Fitting an antibody to Aliivibrio acyl-CoA synthetase

The surface this antibody covers on acyl-CoA synthetase from Aliivibrio has two main parts. One is a loop leading into a helix, where tyrosines sit among polar and charged residues, and it lies mostly under the light chain. The other is a short acidic turn leading into a strand, which faces the heavy chain.

The target sequence: MKKNILTLLISASIFVGLPAQAHYATKLEHAKVQGTSYESKDDAYKYGLTKIQELQTLSSYQLNKKLSNNIFDKADSSSLKLTNSYVTVKEFTNAEGDLLYKPTVNISYTFKYRNN

The starting antibody Fv: VH: QVQLTESGPGLVAPSQSLSITCTVSGFSLTSYSVHWVRQPPGKGLEWLVVIKANGRKRYNSALKSRLSISKDNSKSQVFLKMNSLQTDDTAMYYCARGRSFDYWGQGTTLTVSS VL: DIELTQSPATLSVTPGDSVSLSCRASQSVGANLHWYQQKSHESPRLLIKYVIIHASGIPSRFSGSGSGTDFTLSINSVETEDFGMYFCQQSRDYPYTFGGGTKLEIK

A model of the two together, with the target as the first chain:
């Protein structure tokens, strides 16, 4: 049912202070992008790889809009960068007995923000 | 090398039945679904039916009363039967693999003519 | 049934032009949208599956985009071998359905 719908899950932030910039700190955030269910494991991984490559072509501003839900008022959007991305694939059987594969792109990223 | 090949009677009289065979190679019918799709001359594509890897079947409801599909996994063959043929069933009939039809046969022409 | 509407019906272009073909669904199909090329007297050929994934052997000048109800096939720098019919197809709900096609022809 959930197709082409970007599902973004944001997990806990880790704070890292920077001594040279008394008003800036670094946050680590996580996101997940789920794909549709595919008939082959290869297609599910290809979806995930395509999504990672797509994200890698985006500017920090574009990433900010896509990953942070446009709520980076205090964030330096030019500081946003991807740190870790990988694909997991869930194998399952639907009610009709079809063997299906659902990809999840697991994304970690950092950005700097003013902590006043 | 994935290949699908259709074979059928070519010409059939109205009200008769059609039997078409799709012979596949390069993949197992226990691993992939096979679909039938037709194309009337000069017209678009119409999906007819699927037989899934697990043997389950789904039909285009507009044609369900006239269609049946089966397969022989050991012979790598999928069989389409269509009853009560009419002249507007004249078309090229294709078999294709998977939900995204990643491989197609060359097609077999059916002409329904009195 | 989910209806797919392709536009334009015909695109007349010169080799080297870039074009976009539209496919619009009557209800959401998510990512279950696929694109085919069909040349005269040939079987359809899968170009793009699941909106964005290239089929084996498809040149990079073909790309897909969109989601839900609005989809685009783009051809960057059309080559003479690209002329023919283009169909979209949805695999979200039975019956699977095809668009009416876009004819890409030489100007």
């Amino acid at each position: 049912m959930k197709k082409n719908i970007l599902t973004l899950l944001i997990s806990a932030s880790i704070f890292v202070g920077l001594p040279a910039q008394a008003h800036y700190a670094t946050k680590l955030e996580h996101a997940k992008v789920q794909g549709t269910s595919y008939e082959s494991k290869d297609d599910a991984y290809k979806y995930g790889l395509t999504k990672i490559q797509e994200l890698q072509t985006l500017s920090s501003y574009q990433l900010n809009k896509k990953l942070s839900n446009n709520i980076f008022d205090k964030a330096d959007s030019s500081s946003l960068k991807l740190t870790n991305s990988y694909v997991t694939v869930k194998e399952f059987t639907n009610a009709e007995g079809d063997l299906l594969y659902k990809p999840t792109v697991n994304i970690s990223y950092t950005f700097k923000y003013r902590n006043n | 090398q994935v290949q699908l090949t259709e074979s059928g009677p070519g010409l059939v009289a109205p009200s008769q039945s059609l039997s078409i065979t799709c012979t596949v190679s390069g993949f197992s019918l226990t691993s992939y679904s096979v679909h039938w799709v037709r194309q009337p001359p000069g017209k678009g594509l119409e999906w007819l039916v699927v037989i899934k890897a697990n043997g389950r079947k789904r039909y285009n409801s507009a044609l369900k009363s006239r269609l049946s599909i089966s397969k022989d996994n050991s012979k790598s063959q999928v069989f389409l039967k269509m009853n009560s043929l009419q002249t507007d069933d004249t078309a090229m009939y294709y078999c294709a693999r998977g939900r995204s039809f990643d491989y197609w046969g060359q097609g077999t022409t059916l002409t329904v003519s009195s | 049934d989910i209806e797919l509407t392709q536009s334009p019906a015909t695109l007349s272009v010169t080799p080297g032009d870039s074009v976009s073909l539209s496919c619009r669904a009557s209800q959401s199909v998510g990512a279950n949208l696929h694109w085919y090329q069909q040349k005269s007297h040939e079987s359809p050929r899968l170009l793009i599956k699941y909106v964005i994934i290239h089929a084996s052997g498809i040149p990079s000048r073909f790309s897909g985009s969109g989601s839900g109800t609005d989809f685009t096939l783009s051809i960057n720098s059309v080559e003479t071998e690209d002329f023919g019919m283009y169909f979209c197809q949805q695999s979200r709900d039975y019956p699977y359905t095809f668009g009416g096609g876009t004819k890409l022809e030489i100007k």

Every complex here is a computer model, and every binding outcome is predicted from those models rather than measured. Heavy and light chain residues carry the prefixes H: and L:, while target residues have none. Numbering runs sequentially along each chain, not by an antibody scheme. Each variant is built on the best design so far, called the baseline, and its edits carry forward only if it does better.

We begin with H:N54L in CDR-H2, where the asparagine hydrogen bonds to the target backbone at E96 and G97. The prediction is that H:N54L probably impairs binding, so the asparagine stays. The variant cannot be placed on the target with confidence. Leucine is similar in size but has no amide, and the likely cost is the loss of a polar partner for the exposed backbone of the turn.

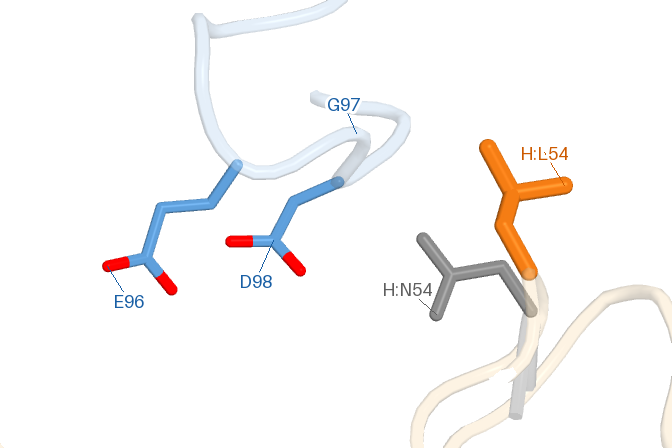
H:N54L beside target residues E96, G97 and D98, with the old side chain in gray, the new one in orange and the target's residues in blue. Each close-up shows one of several predicted models, with close polar atoms joined by dashes; only those that persist from model to model count as bonds in the text.

Further along the same loop, H:R58Y replaces an arginine that forms a salt bridge with E96. Predicted affinity after H:R58Y stands below that of the baseline, and the edit is dropped. The model offers no dependable view of the new contacts. Tyrosine can donate a hydrogen bond but carries no positive charge, which suggests that charge is what E96 favors here.

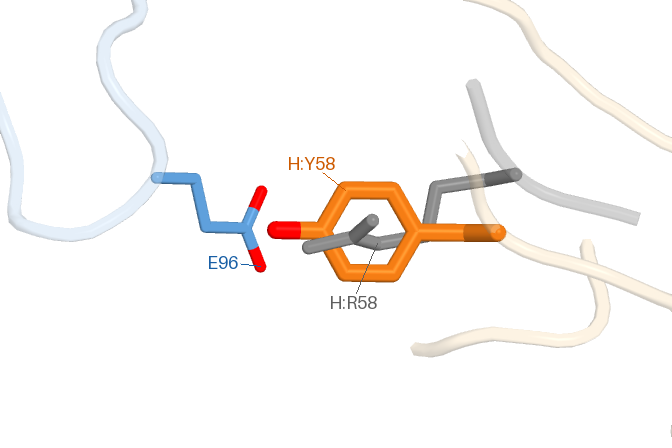
H:R58Y with the target's E96.

L:I53E changes a CDR-L2 isoleucine that rests against Y38, K46 and Y47. The expected effect on affinity is detrimental, and the isoleucine is kept. No reliable pose emerges. A glutamate might in principle pair with K46, but it probably loses more by putting a charge against tyrosine rings, near the acidic D43.

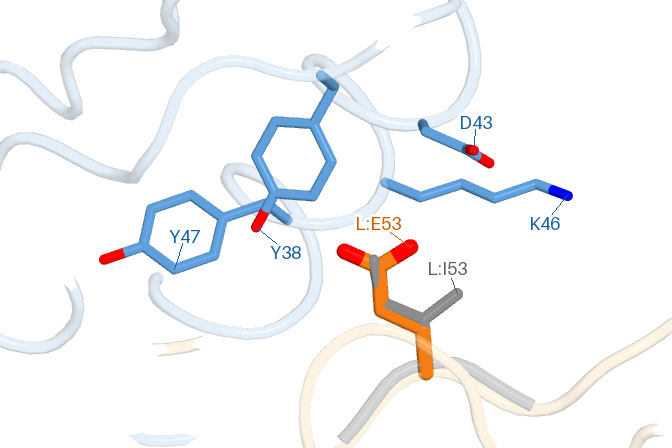
L:I53E, laid onto the earlier design's pose, with target residues Y38, D43, K46 and Y47.

In CDR-L1, L:A31G removes the methyl group of an alanine that lies against N4 and T36 and hydrogen bonds to N4 through its backbone. Modeled binding after L:A31G is stronger, and this variant becomes the baseline. The glycine only grazes T36, while over in CDR-H3, H:R99 gains a salt bridge with D98. The local contacts do not explain the gain. Perhaps a smaller, more flexible residue lets the whole antibody settle more comfortably.

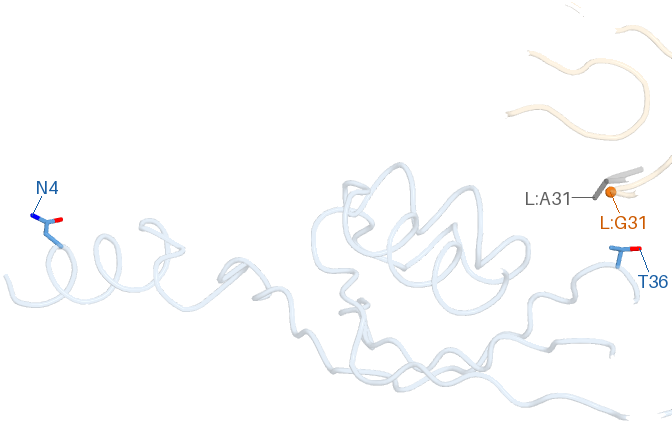
L:A31G with target residues N4 and T36.

The next variant combines H:R56K, H:G98Y and L:G31A. H:R56, in CDR-H2, leans on E96 and hydrogen bonds to the backbone of A95 and E96. H:G98, in CDR-H3, just brushes E39, as L:G31 does T36. My guess, going by the prediction, is that the combination greatly weakens binding, and none of it is kept. There is no trustworthy pose to inspect. Restoring the alanine undoes a favorable edit and may contribute, but the shorter lysine and the bulky tyrosine could share the blame.

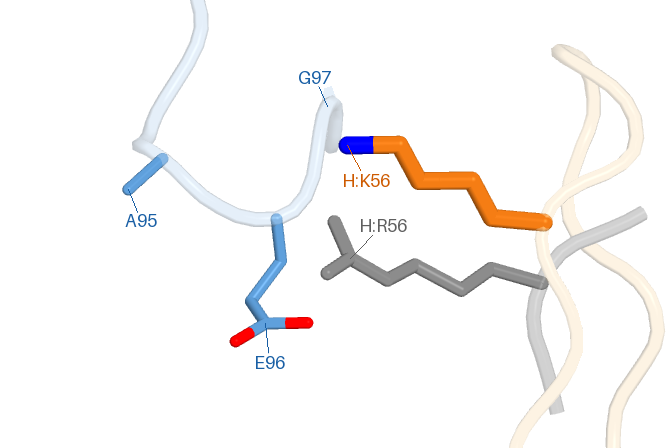
H:R56K with target residues A95, E96 and G97.

H:G98R puts a long, positive side chain on that same CDR-H3 glycine at the edge of E39. By the model's estimate, H:G98R probably makes no difference to binding, so the baseline keeps its glycine. The arginine settles against E39, H:S100 and L:Y50 gain hydrogen bonds to E39, and H:R99 gains a bond to the backbone of S37. Meanwhile H:N54 loses its bond to the G97 backbone, and H:R99 its salt bridge with D98. Gains on one target loop appear to be offset by losses on the other.

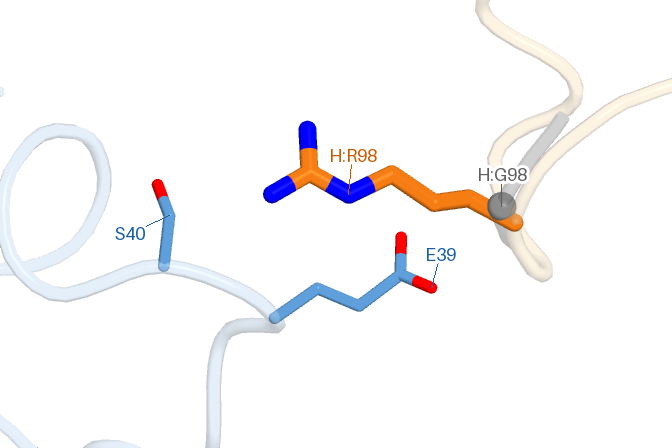
H:G98R with target residues E39 and S40.

Another variant brings together H:K52Y, H:G98Y and L:N32K. The CDR-H2 lysine forms salt bridges with E96 and D98 and lies against D98. The glycine skims E39, and the CDR-L1 asparagine makes glancing contact with T36 and S37. Computed affinity after these edits stands far below that of the baseline, and all are discarded. The model finds no convincing placement. Removing a positive charge from between acidic residues is a plausible cause, though this variant cannot separate it from the other edits.

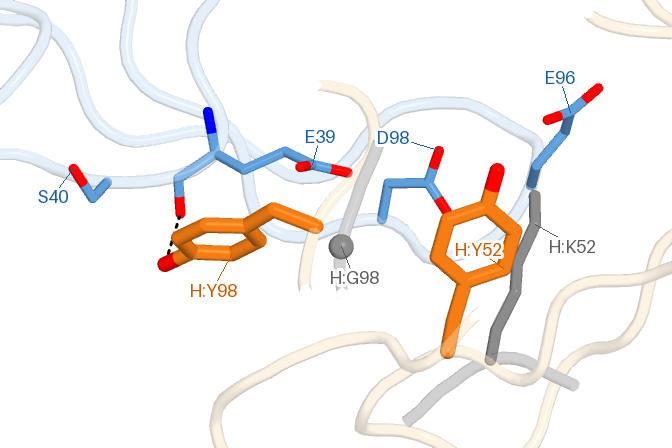
H:K52Y and H:G98Y with target residues E39, S40, E96 and D98.

H:S100R swaps a small CDR-H3 serine, in light contact with E39, for an arginine. The predicted effect on affinity is strongly detrimental, so the serine stays. With the pose uncertain, the reason is open, but the position may lack room for a long side chain, however well its charge suits a nearby glutamate.

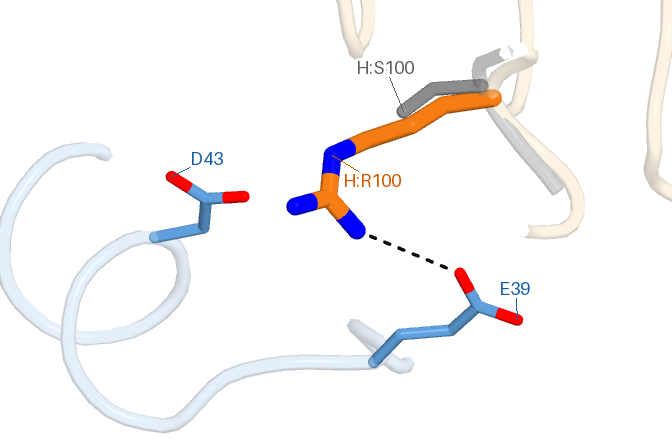
H:S100R with target residues E39 and D43.

Back in CDR-L1, L:G30D puts an aspartate in place of a glycine that has no consistent contact with the target. Binding after L:G30D is predicted to be stronger, and the edit joins L:A31G in the baseline. The aspartate hydrogen bonds to T36 through both its backbone and its side chain. A short polar residue seems to turn an idle position into an anchor, and it may also steady the loop.

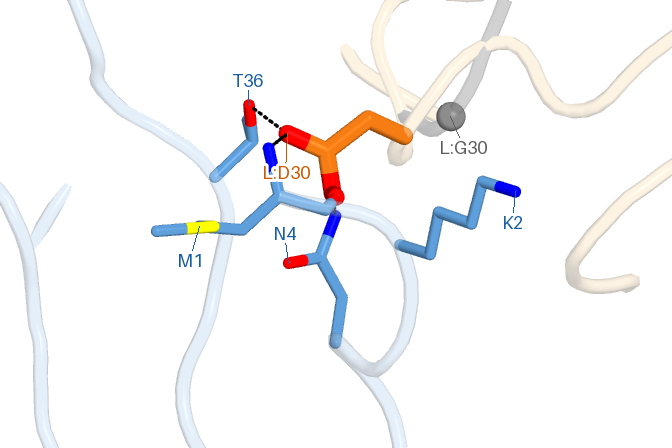
L:G30D with target residues M1, K2, N4 and T36.

Next door, L:G31H places a histidine ring where the glycine only grazes T36. My reading of the prediction is that L:G31H weakens binding sharply, and the glycine is retained. The new contacts cannot be assigned with confidence. Glycine has now outperformed both alanine and histidine here, which points to a tight space or to a backbone shape that glycine adopts most easily.

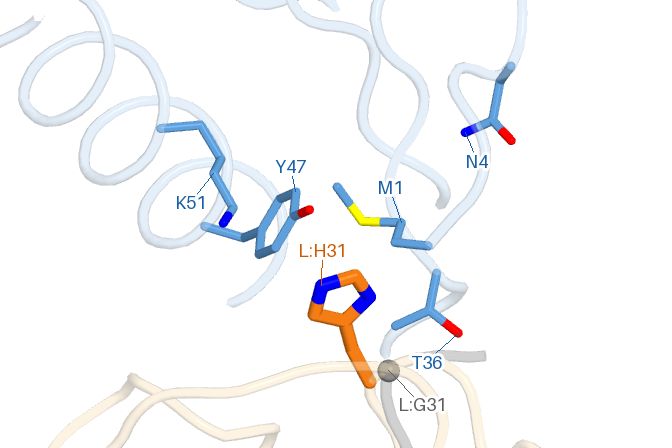
L:G31H with target residues M1, N4, T36, Y47 and K51.

H:S33N, H:G98R and L:I52Q arrive together. The CDR-H1 serine and the CDR-H3 glycine each brush E39, while the CDR-L2 isoleucine sits against Y47 and T50 on the helix. In the model, this set probably improves binding, and all three edits enter the baseline.

H:N33 now hydrogen bonds to D98, and H:R98 lies along E39 and bonds to its backbone. L:Q52 makes only faint contact with Y47, T50 and E54. Elsewhere, H:K52 comes to rest on E96, H:R99 bonds to the backbone of S37 and the backbone of H:S100 bonds to E39, though L:I53 loses its contact with K46. A richer polar network across both acidic patches may explain the gain. No single edit can claim it, and H:G98R alone was about neutral on an earlier baseline.

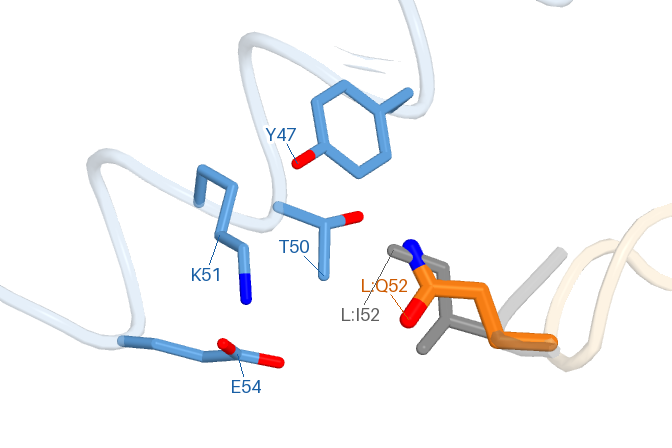
L:I52Q with target residues Y47, T50, K51 and E54.

H:K52H replaces the lysine that now presses against E96 and D98 and forms salt bridges with them. Predicted affinity after H:K52H stands below that of the baseline, so the lysine remains. Histidine still touches both residues and hydrogen bonds to D98, but the salt bridges are gone. Hydrogen bonds between L:D30 and T36 and between L:Y94 and E96 are lost too. Since histidine is mostly uncharged at neutral pH, the likely lesson is that filling this space cannot substitute for a positive charge.

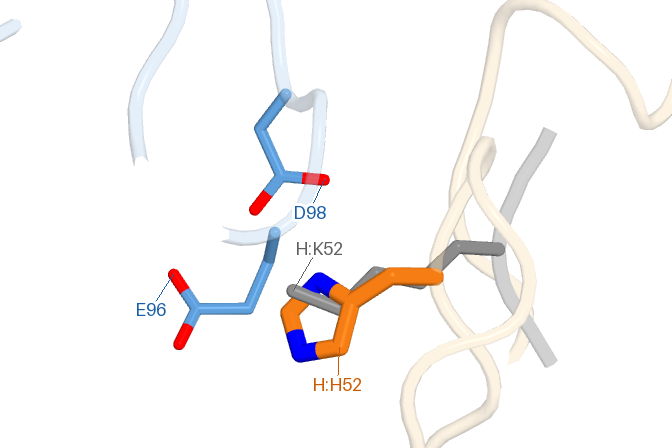
H:K52H with target residues E96 and D98.

H:S100R is then applied to the current baseline, where the serine hydrogen bonds to E39 through both backbone and side chain. The computed effect on affinity is severely detrimental, and the edit is left out. The arginine does form salt bridges with E39 and D43, while L:Y50 gains a bond to the E39 backbone and L:I53 regains K46. But close contact is lost between H:K52 and E96, L:Y50 and E39, and L:I53 and Y38. The bulky residue seems to win its salt bridges by disturbing the surrounding fit, which would also account for its earlier result.

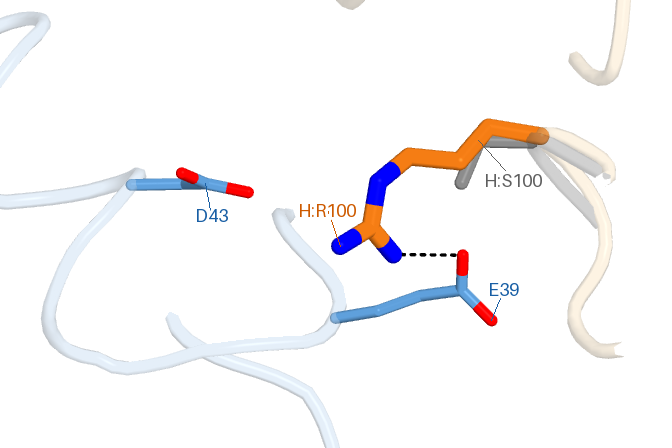
H:S100R beside the target's E39 and D43.

The next variant carries H:R98Y, H:R99S and L:Y50D. Both CDR-H3 arginines lie against E39 and make backbone-mediated hydrogen bonds with it, and H:R99 also bonds to the backbone of S37. The CDR-L2 tyrosine covers T36, Y38 and E39 and hydrogen bonds to E39. My expectation from the model is that these edits weaken binding a great deal, and the baseline holds. No dependable pose results. Together they remove positive charge and add negative charge around a glutamate, a plausible source of trouble, although their separate effects are unknown.

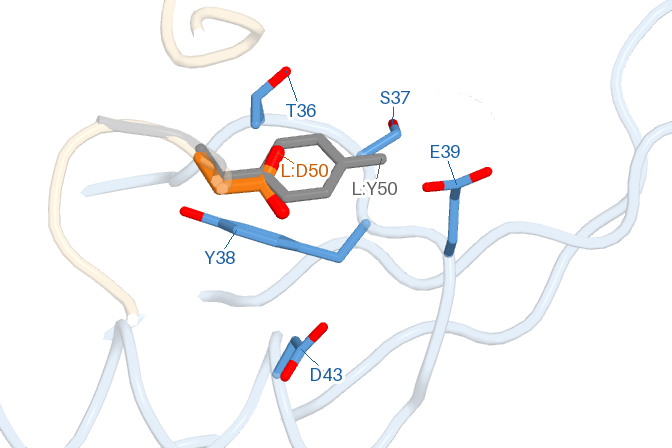
L:Y50D, laid onto the earlier design's pose, with target residues T36, S37, Y38, E39 and D43.

H:R56H changes the CDR-H2 arginine that, in this baseline, simply rests against E96. The prediction is that H:R56H probably makes no difference to binding, so the arginine is kept. Histidine rests against E96 as well. This position appears to supply contact surface more than charge, unlike H:K52, where histidine falls short.

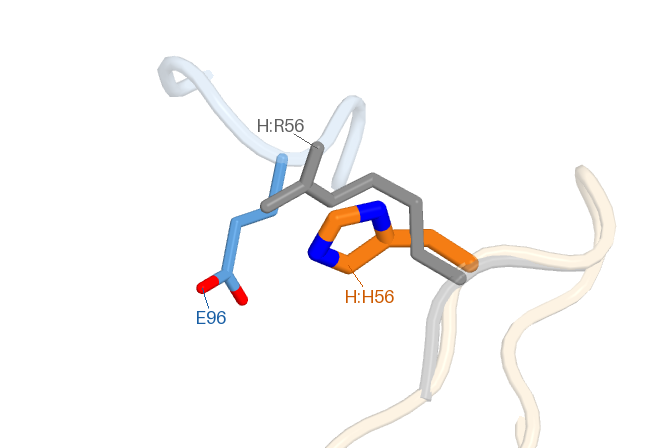
H:R56H with the target's E96.

The best design overall carries H:S33N, H:G98R, L:G30D, L:A31G and L:I52Q. It is predicted to bind far better than the starting antibody, with moderate confidence in the modeled interface.

Its sequence: VH: QVQLTESGPGLVAPSQSLSITCTVSGFSLTSYNVHWVRQPPGKGLEWLVVIKANGRKRYNSALKSRLSISKDNSKSQVFLKMNSLQTDDTAMYYCARRRSFDYWGQGTTLTVSS VL: DIELTQSPATLSVTPGDSVSLSCRASQSVDGNLHWYQQKSHESPRLLIKYVQIHASGIPSRFSGSGSGTDFTLSINSVETEDFGMYFCQQSRDYPYTFGGGTKLEIK

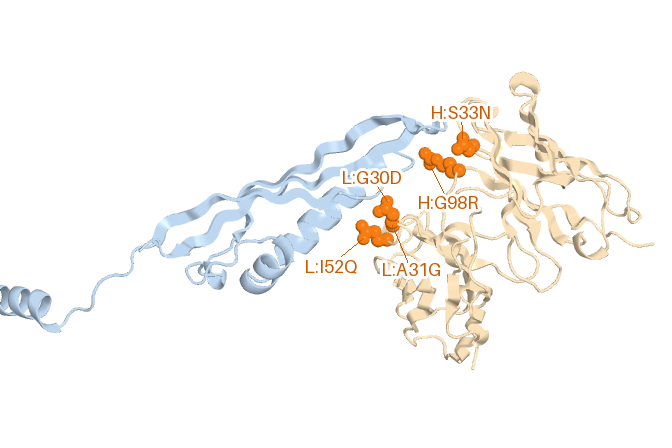
The whole final complex, with the target in pale blue, the antibody in pale orange and the side chains that differ from the start as orange spheres.

At the acidic turn around E96 and D98, the predictions favor positive charge from H:K52 and H:R58 and a small hydrogen-bonding side chain at H:N54. H:N33 and L:Y94 add polar contacts, and position H:56 accepts arginine or histidine. Around E39, the favored arrangement is H:R98, H:R99 and the aromatic L:Y50 beside a small H:S100, though the support for the first three comes from combined edits. Toward the helix, it is a nonpolar L:I53 against Y38, with L:K49 pairing with D43. Near T36, it is a short polar L:D30, a glycine at L:31 and a hydrogen bond from L:N32.

The predictions argue against removing the charges of H:K52 and H:R58, making H:N54 nonpolar, putting an acid at L:I53, or adding bulk at L:G31 or H:S100. Acidic as this surface is, they favor a positive side chain only where it fits without disturbing its neighbors.